Side-chain swaps in a nanobody against a Microbacteriaceae metalloprotease

The starting design is a 118-residue nanobody (VHH) that sits with CDR3 against the strands and helix of a Microbacteriaceae metalloprotease, while CDR1, CDR2 and part of the framework surround a neighbouring loop.

The target, possibly a single domain of the enzyme: MKVTVTRHGGFAGITRTWTVDIDDLPDAAQWRKLVDSLPWDSPASAPQPDRFVYNVTCNQRRAVLPEEHLTDDWRRLISLVQGEPQPPRR

The starting nanobody: QVQLVEYGGGSVQAGGYLRLSCVASGSTSSIDATGWYRQAPGKERELVASITSGGRINYADSVKGRFTISRDNAKNTVYLQMNSLKPEDTAVYYCAAETKELLGPRYWGQGTQVTVSS

The predicted pose of the binder on its target:
Amino acid sequence: MKVTVTRHGGFAGITRTWTVDIDDLPDAAQWRKLVDSLPWDSPASAPQPDRFVYNVTCNQRRAVLPEEHLTDDWRRLISLVQGEPQPPRR
Amino acid sequence: QVQLVEYGGGSVQAGGYLRLSCVASGSTSSIDATGWYRQAPGKERELVASITSGGRINYADSVKGRFTISRDNAKNTVYLQMNSLKPEDTAVYYCAAETKELLGPRYWGQGTQVTVSS
């Protein structure tokens, strides 16, 4: 089960992408429960100018999350992806 | 953590020039982009110019051809050269930085006043 996070926007328009396979992690069952409990496919809020927008995907589920509307549970999932080594994007 | 400090604000007459500096310290290698914002009294803060670590530059339409953003990586400094200044350019100018931190904040300086009199 792969979770992909793409960060778009900001004032410079730089896009970065991170991916983790939850099944490769310790406590994979707890992470699957978090993924299953999140409010996927919610209508996207209008983003504010110059703010980041996070696109989170897992299988066929997707969420579009302006940075100002991130809940603690979304931040927990996104932070999981941040722990992986990431190639630079230029 | 990134800290930003602006220098070079002041008062000039219309048609004059100023050069602003934004000096970054801390985790400066994490910076993806640096930008200049300005905020005039009673107005919202607006992006004026930006430069990415890869060198991509953007300007607001109101300053194109008059303002130039540049970077000196050895000094961790981003400059804003402001030519042909107009009274409408009067504002507090803020340096901002975005970093590679996925959930990291936008970092801000404290601002520097630019005043252009007719």
């Amino acid at each position: 089960m792969k979770v992909t996070v793409t960060r778009h926007g900001g004032f410079a328009g730089i896009t970065r992408t991170w991916t983790v396979d939850i099944d490769d992690l310790p406590d994979a069952a707890q992470w699957r429960k978090l993924v299953d409990s999140l409010p996927w496919d919610s209508p996207a809020s209008a983003p504010q100018p110059d703010r980041f927008v996070y696109n989170v995907t897992c299988n066929q589920r997707r969420a579009v999350l302006p940075e100002e509307h991130l809940t603690d549970d979304w931040r927990r999932l996104i932070s999981l992806v941040q722990g992986e080594p990431q190639p630079p994007r230029r | 953590q990134v800290q930003l400090v602006e220098y070079g604000g002041g008062s000039v007459q219309a048609g004059g020039y100023l050069r602003l500096s934004c000096v970054a310290s801390g985790s400066t290698s994490s910076i993806d982009a640096t930008g200049w914002y300005r905020q005039a009294p009673g107005k919202e803060r607006e992006l004026v110019a930006s430069i990415t670590s890869g060198g991509r530059i953007n300007y607001a339409d109101s300053v194109k051809g008059r303002f130039t953003i540049s970077r000196d990586n050895a000094k961790n400094t981003v400059y804003l050269q402001m030519n042909s200044l107009k009274p409408e350019d009067t504002a507090v100018y803020y340096c901002a930085a975005e970093t590679k931190e996925l959930l990291g904040p936008r970092y801000w300086g404290q601002g520097t006043q630019v005043t252009v009199s007719s």

All structures and changes in binding described here are computed, and none has been checked by measurement. Numbering runs sequentially along each chain, rather than by an antibody scheme.

The target's loop residue F11 is enclosed by the binder's A33, Y37, L47, S50, E98 and R106. The binder's D32 forms salt bridges with target R7 and R16, and its L102 and L103 lie in a largely hydrophobic patch around target W18, Y54 and I78. Every swap is in the nanobody and is made on the best design so far.

1. L102Y and L103R alter CDR3, where L102 touches target V5, R7, W18, Y54, I78 and Q82, and L103 touches Y54, R75, I78 and S79. The modelled interaction gets weaker. Tyrosine reaches only Q82 and G83 and loses leucine's backbone hydrogen bonds to R7 and Y54, while arginine finds no lasting partner. Vacating the hydrophobic patch is the likely cost, though the two swaps cannot be separated.

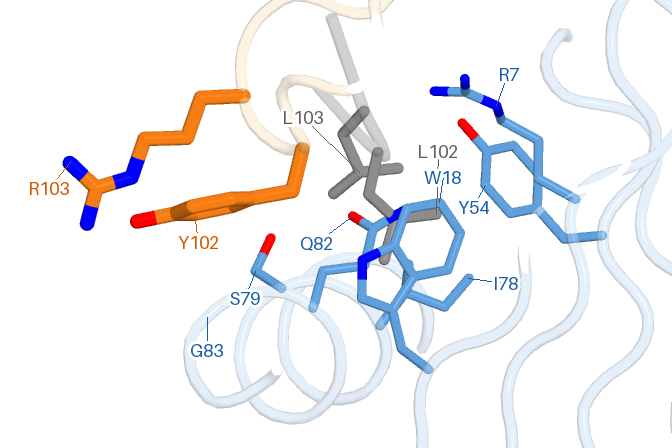
L102Y and L103R near target W18, Y54, I78 and Q82, with old side chains gray, new ones orange and target residues blue. Throughout, dashed lines are the polar contacts of just the one model drawn; a bond that most other predictions lack is treated as absent in the text.

2. E101V and R106K are both in CDR3. E101 hydrogen-bonds to target R7 through its backbone, and R106 meets target F11 and D50, close to the similarly charged R51. The ranking holds about level. Valine keeps the backbone bond, and lysine keeps the F11 contact and a hydrogen bond to D50's backbone, so the useful contacts seem to survive.

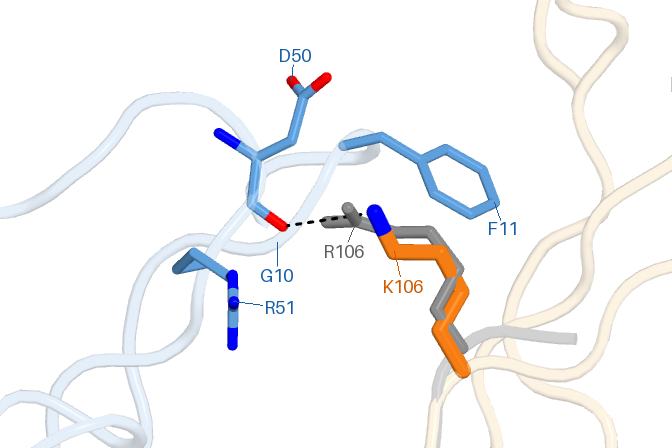
R106K beside target F11, D50 and R51.

3. T52I replaces a CDR2 threonine that rests against target I14. The predicted effect is neutral. Isoleucine touches the same residue and nothing new, suggesting that either β-branched side chain serves.

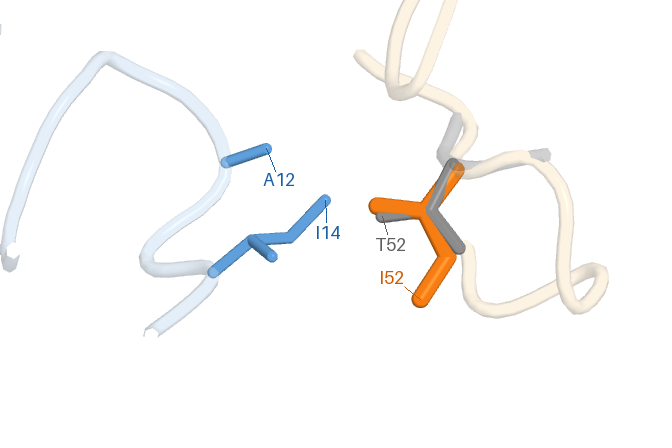
T52I with target A12 and I14.

4. E98D shortens a CDR3 acid that contacts target G10, F11 and F52 and hydrogen-bonds to the F11 backbone. The variant scores about the same. Aspartate gives up G10 but keeps the rest, so the extra methylene appears dispensable.

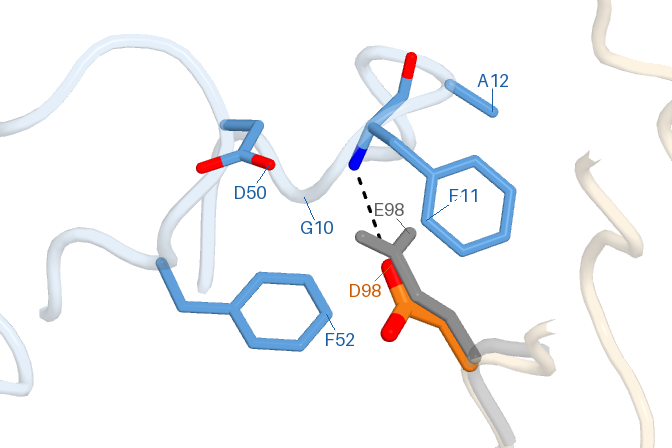
E98D among target G10, F11 and F52.

5. D32T changes the CDR1 aspartate that pairs with target R7 and R16 and leans on I14. This design ranks lower. Threonine only grazes I14 and makes neither salt bridge, which probably leaves the two arginines short of a countercharge.

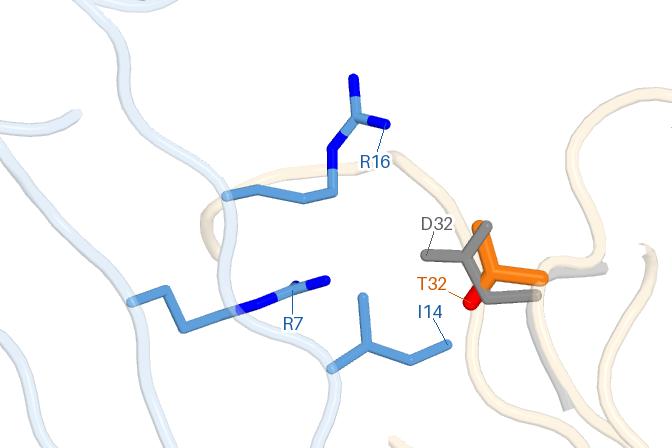
D32T facing target R7, I14 and R16.

6. D32W changes the same arginine-paired aspartate, and T34S trims a CDR1 residue that just brushes target F11. The modelled interface deteriorates sharply. Serine still brushes F11, and tryptophan spreads over R7, I14, R16 and W18, but the salt bridges go, as does the backbone bond from binder T99 to R7. Extra surface apparently cannot replace the charge, although T34S may contribute.

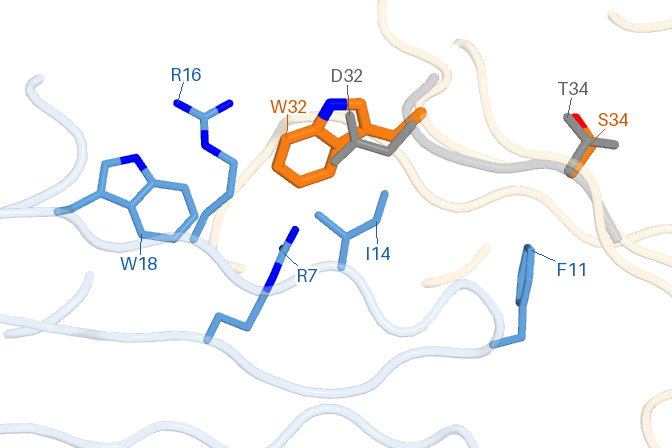
D32W and T34S near target R7, F11, I14, R16 and W18.

7. S50N alters a CDR2 serine beside target F11, and T99I a CDR3 residue whose backbone bonds to target R7. The pair ranks about even with the best design so far. Asparagine adds a hydrogen bond to the F11 backbone and a contact with A12, isoleucine keeps the R7 bond, and binder K100 loses touch with R16. These changes may be minor, or may cancel.

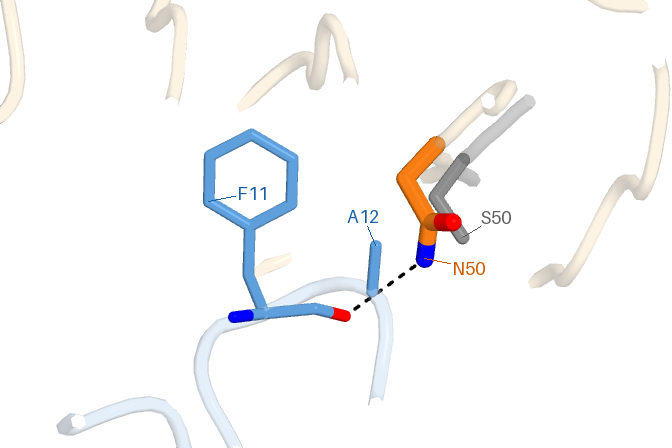
S50N next to target F11 and A12.

8. A33V enlarges a CDR1 residue touching target F11, while K100D reverses the charge of a CDR3 lysine lying against target R16. The predicted effect is strongly negative. Valine reaches A12 and I14 as well, but binder D32 loses I14 and binder R56 loses its hydrogen bond to the A12 backbone. Aspartate forms no salt bridge with R16, bonding instead to Q82 through its backbone. Crowding of the target loop is plausible, but neither swap is tested alone.

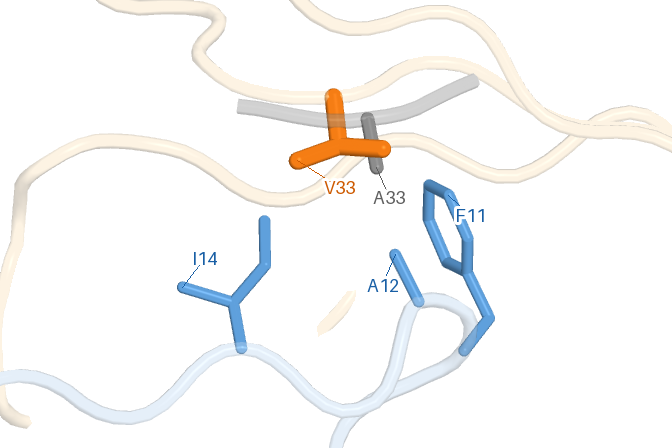
A33V against target F11, A12 and I14.

9. D32Y puts a phenol in place of the carboxylate bridging target R7 and R16. It scores far below the best design so far. Tyrosine hydrogen-bonds to R7 and keeps the I14 contact, yet both salt bridges are lost. Every uncharged replacement so far has done worse, the aromatics most of all, which suggests a site suited to a small acid.

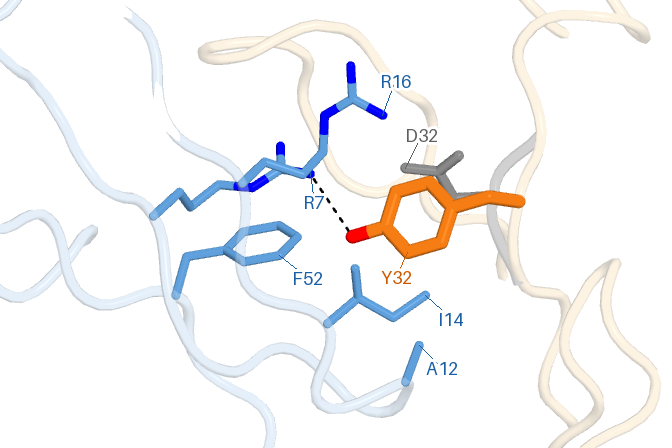
D32Y with target R7, I14 and R16.

10. S53L changes a CDR2 serine that has no persistent contact with the target. The modelled interaction is essentially unchanged. Leucine finds no partner either, so its hydrophobic surface presumably goes unused.

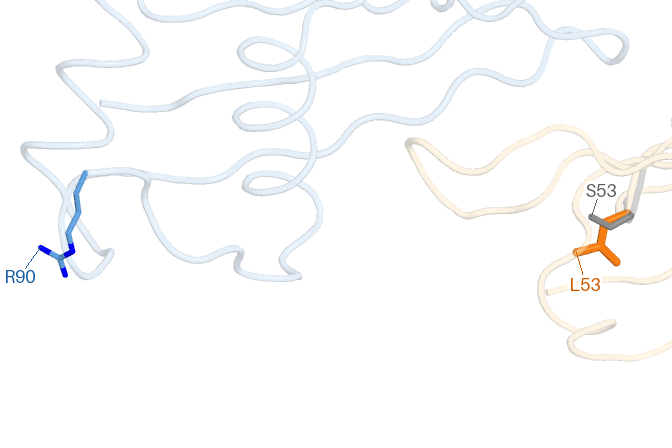
S53L and target R90.

11. S53D changes that same unengaged serine, and L102P replaces the leucine spanning target V5, R7, W18, Y54, I78 and Q82. The modelled interface improves, and both swaps are carried forward. Aspartate has no regular partner. Proline keeps backbone bonds to R7 and Y54 and settles against W18, V81 and Q82. A compact side chain may fit better here, but a longer-range effect of the new acid cannot be excluded.

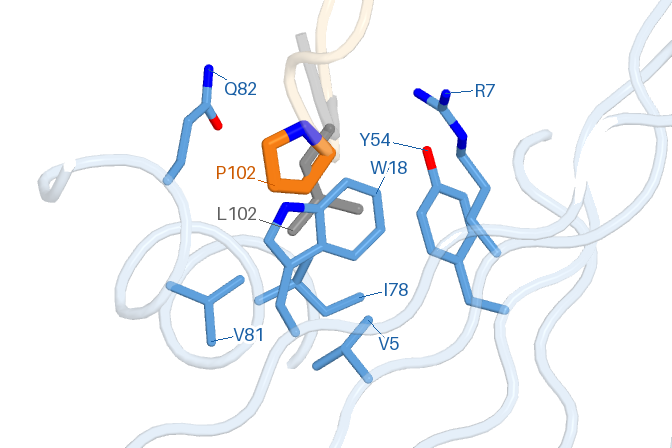
L102P among target R7, W18, Y54, V81 and Q82.

12. P102S and L103R replace the proline touching target W18, V81 and Q82 and the leucine touching Y54, R75, I78 and S79. The design ranks far lower. Serine makes hydrogen bonds with R75, S79, Q82 and E84, while arginine bonds to S79 and touches P87. The loop seems to have left the hydrophobic patch, as in step 1, and the new polar contacts do not appear to compensate.

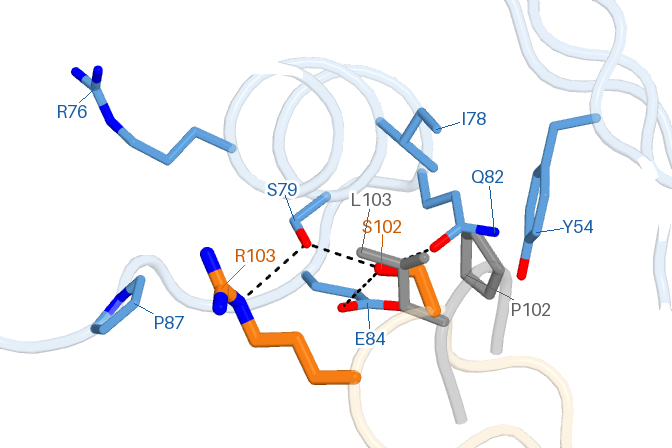
P102S and L103R near target Y54, I78, S79, Q82, E84 and P87.

13. P102V changes only the proline, with its contacts to target W18, V81 and Q82 and backbone bonds to R7 and Y54. The modelled interaction gets stronger, making this the best design so far. Valine keeps the three side-chain contacts, adds I78, and makes backbone bonds to Y54 and Q82. It probably fills the patch better while staying compact, and unlike proline it has a backbone NH to donate.

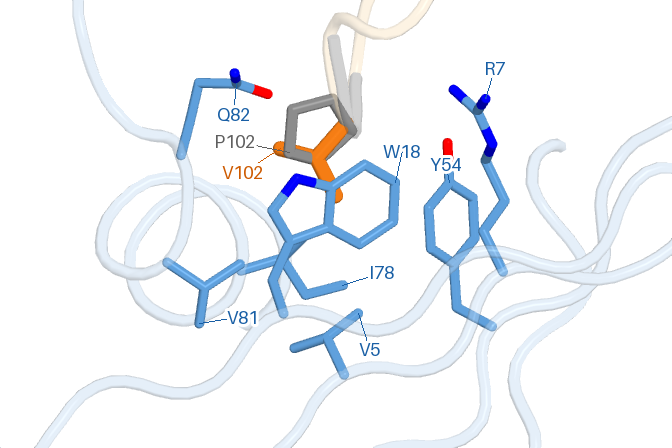
P102V among target W18, Y54, I78, V81 and Q82.

14. E101F replaces the glutamate whose backbone bonds to target R7. The ranking hardly moves. The bond persists and the ring gains no contact, consistent with a position that works through its main chain.

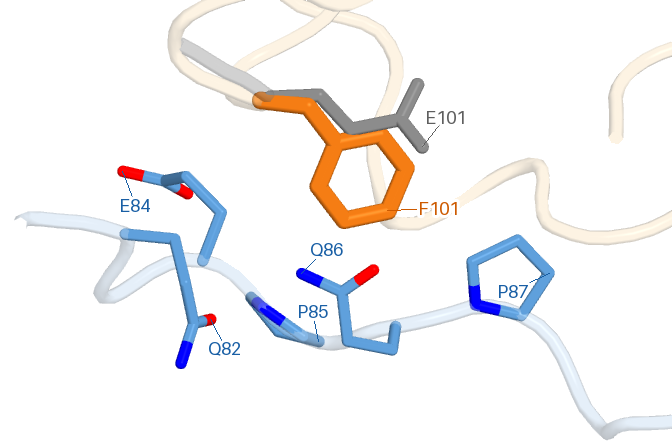
E101F with target Q82 and residues E84 to P87.

15. S50F enlarges the serine beside target F11, and K100Q neutralizes the lysine against target R16. The net predicted effect is negligible. Phenylalanine touches F11 and A12, and glutamine stays against R16 without the charge repulsion. Both look helpful on chemical grounds, and the contacts do not explain the lack of gain.

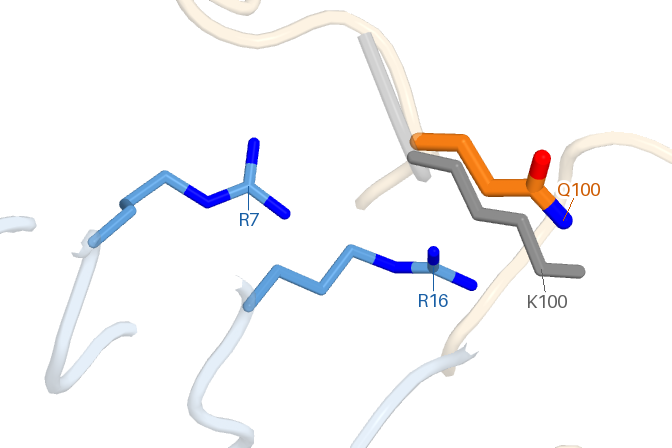
K100Q beside target R7 and R16.

16. T52I is now tried with D53 and V102 in the binder, the threonine still resting on target I14. It scores level with the best design so far. As in step 3, isoleucine simply inherits the contact, so the hydroxyl seems unimportant.

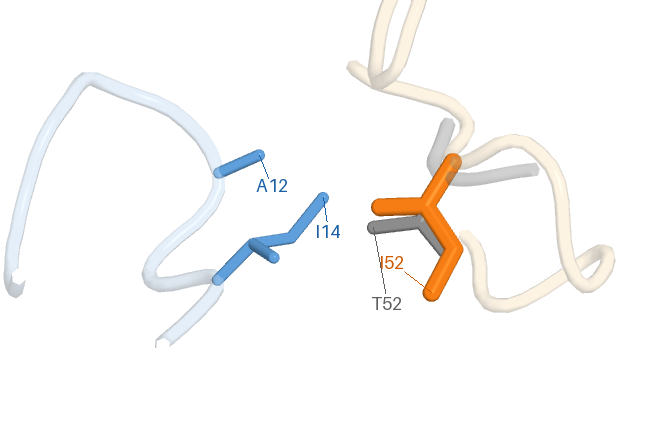
T52I alongside target A12 and I14.

17. E101I changes the residue whose backbone bonds to target R7, and V102L restores leucine where valine touches target W18, I78, V81 and Q82. The modelled interaction gets much weaker. Isoleucine keeps the backbone bond, and leucine regains V5, R7 and Y54 but loses V81. Since position 101 has tolerated valine and phenylalanine, leucine is the likelier cause, though it is not isolated. Touching more residues need not mean fitting better.

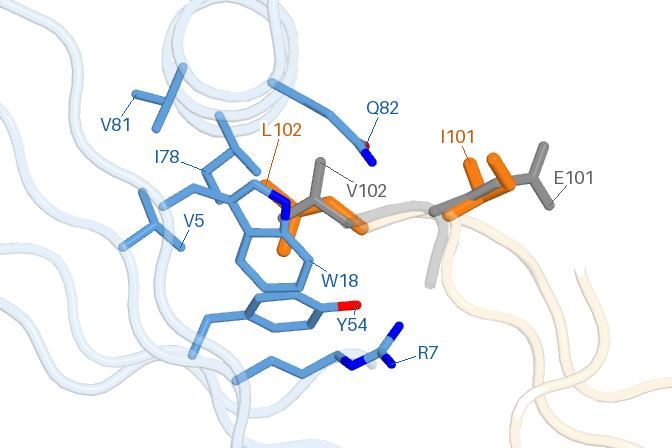
V102L and E101I near target V5, R7, W18, Y54, I78 and V81.

18. D32N and E98V remove two acids, one bridging target R7 and R16, the other contacting target G10, F11 and F52. The variant ranks far lower, and its placement on the target is too uncertain to read contacts from. Asparagine cannot form salt bridges, and valine's side chain cannot hydrogen-bond to the F11 backbone, so two anchors may have gone at once.

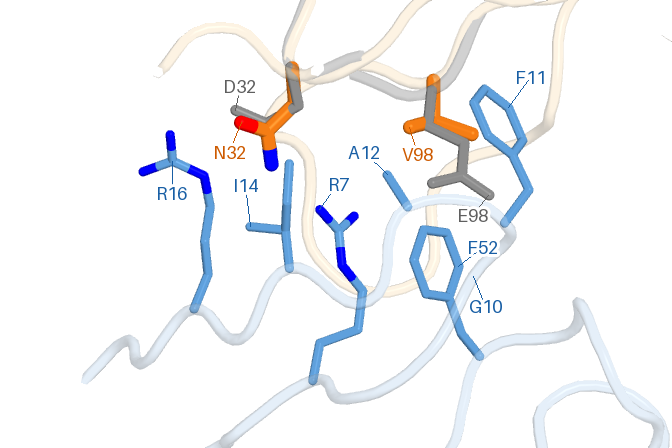
E98V and D32N laid onto the earlier design's pose, with target R7, F11, R16 and F52.

19. G35Y adds a ring at a CDR1 glycine that only skims target F11, and K100Q changes the lysine against target R16. The modelled interface deteriorates badly. Tyrosine contacts F11 and A12 and bonds to the A12 backbone, but binder A33 loses F11, and binder E98 loses G10 and its bond to the F11 backbone. Glutamine stays on R16 and adds a backbone bond to Q82. As K100Q was part of a neutral pair in step 15, tyrosine crowding F11 is the more probable cause.

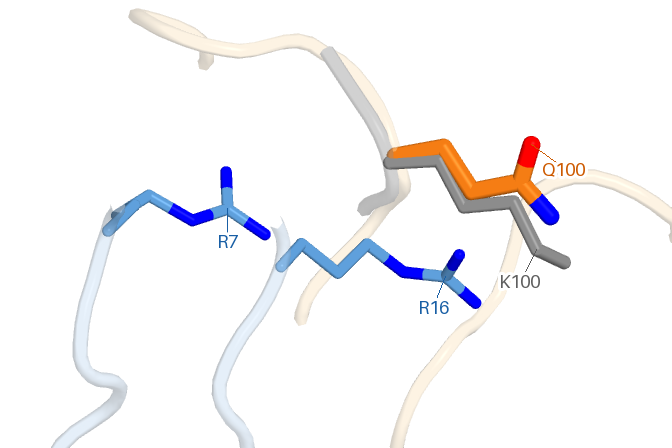
K100Q with target R7 and R16.

The best design overall comes from step 13 and differs from the start by S53D and L102V. It ranks far higher than the starting nanobody, and its interface is predicted with confidence.

Its sequence: QVQLVEYGGGSVQAGGYLRLSCVASGSTSSIDATGWYRQAPGKERELVASITDGGRINYADSVKGRFTISRDNAKNTVYLQMNSLKPEDTAVYYCAAETKEVLGPRYWGQGTQVTVSS

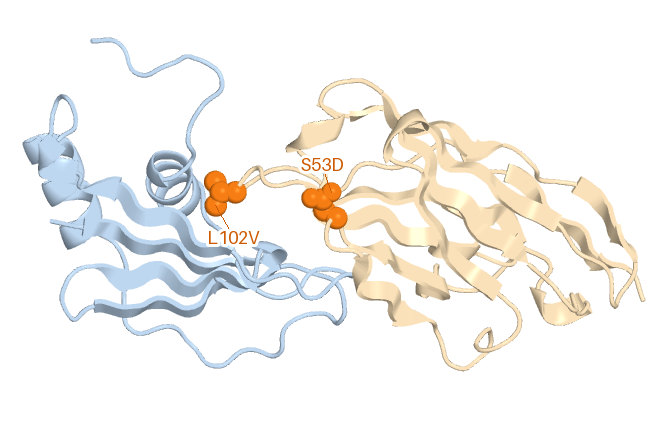
The final complex, with the target pale blue, the binder pale orange and the side chains that differ from the start as orange spheres.

For this target, the predictions favor a small acid at binder position 32 to pair with target R7 and R16, and a compact hydrophobic residue at 102, valine being the best tried, against target W18, I78, V81 and Q82. They favor keeping leucine at 103 against target Y54 and the helix, though it was only ever changed together with 102. Around target F11, the preferred arrangement has small residues at binder 33 and 35, the framework's Y37 and L47 alongside, glutamate or aspartate at 98 to bond to the loop backbone, and arginine or lysine at 106.

Binder positions 50, 52, 99 and 101 look tolerant, the last two making their contacts through the backbone. D53 is retained, but its own contribution is unknown. The predictions argue against removing the charge at 32, putting polar or bulky side chains into the hydrophobic patch, and crowding F11, even when such swaps add contacts.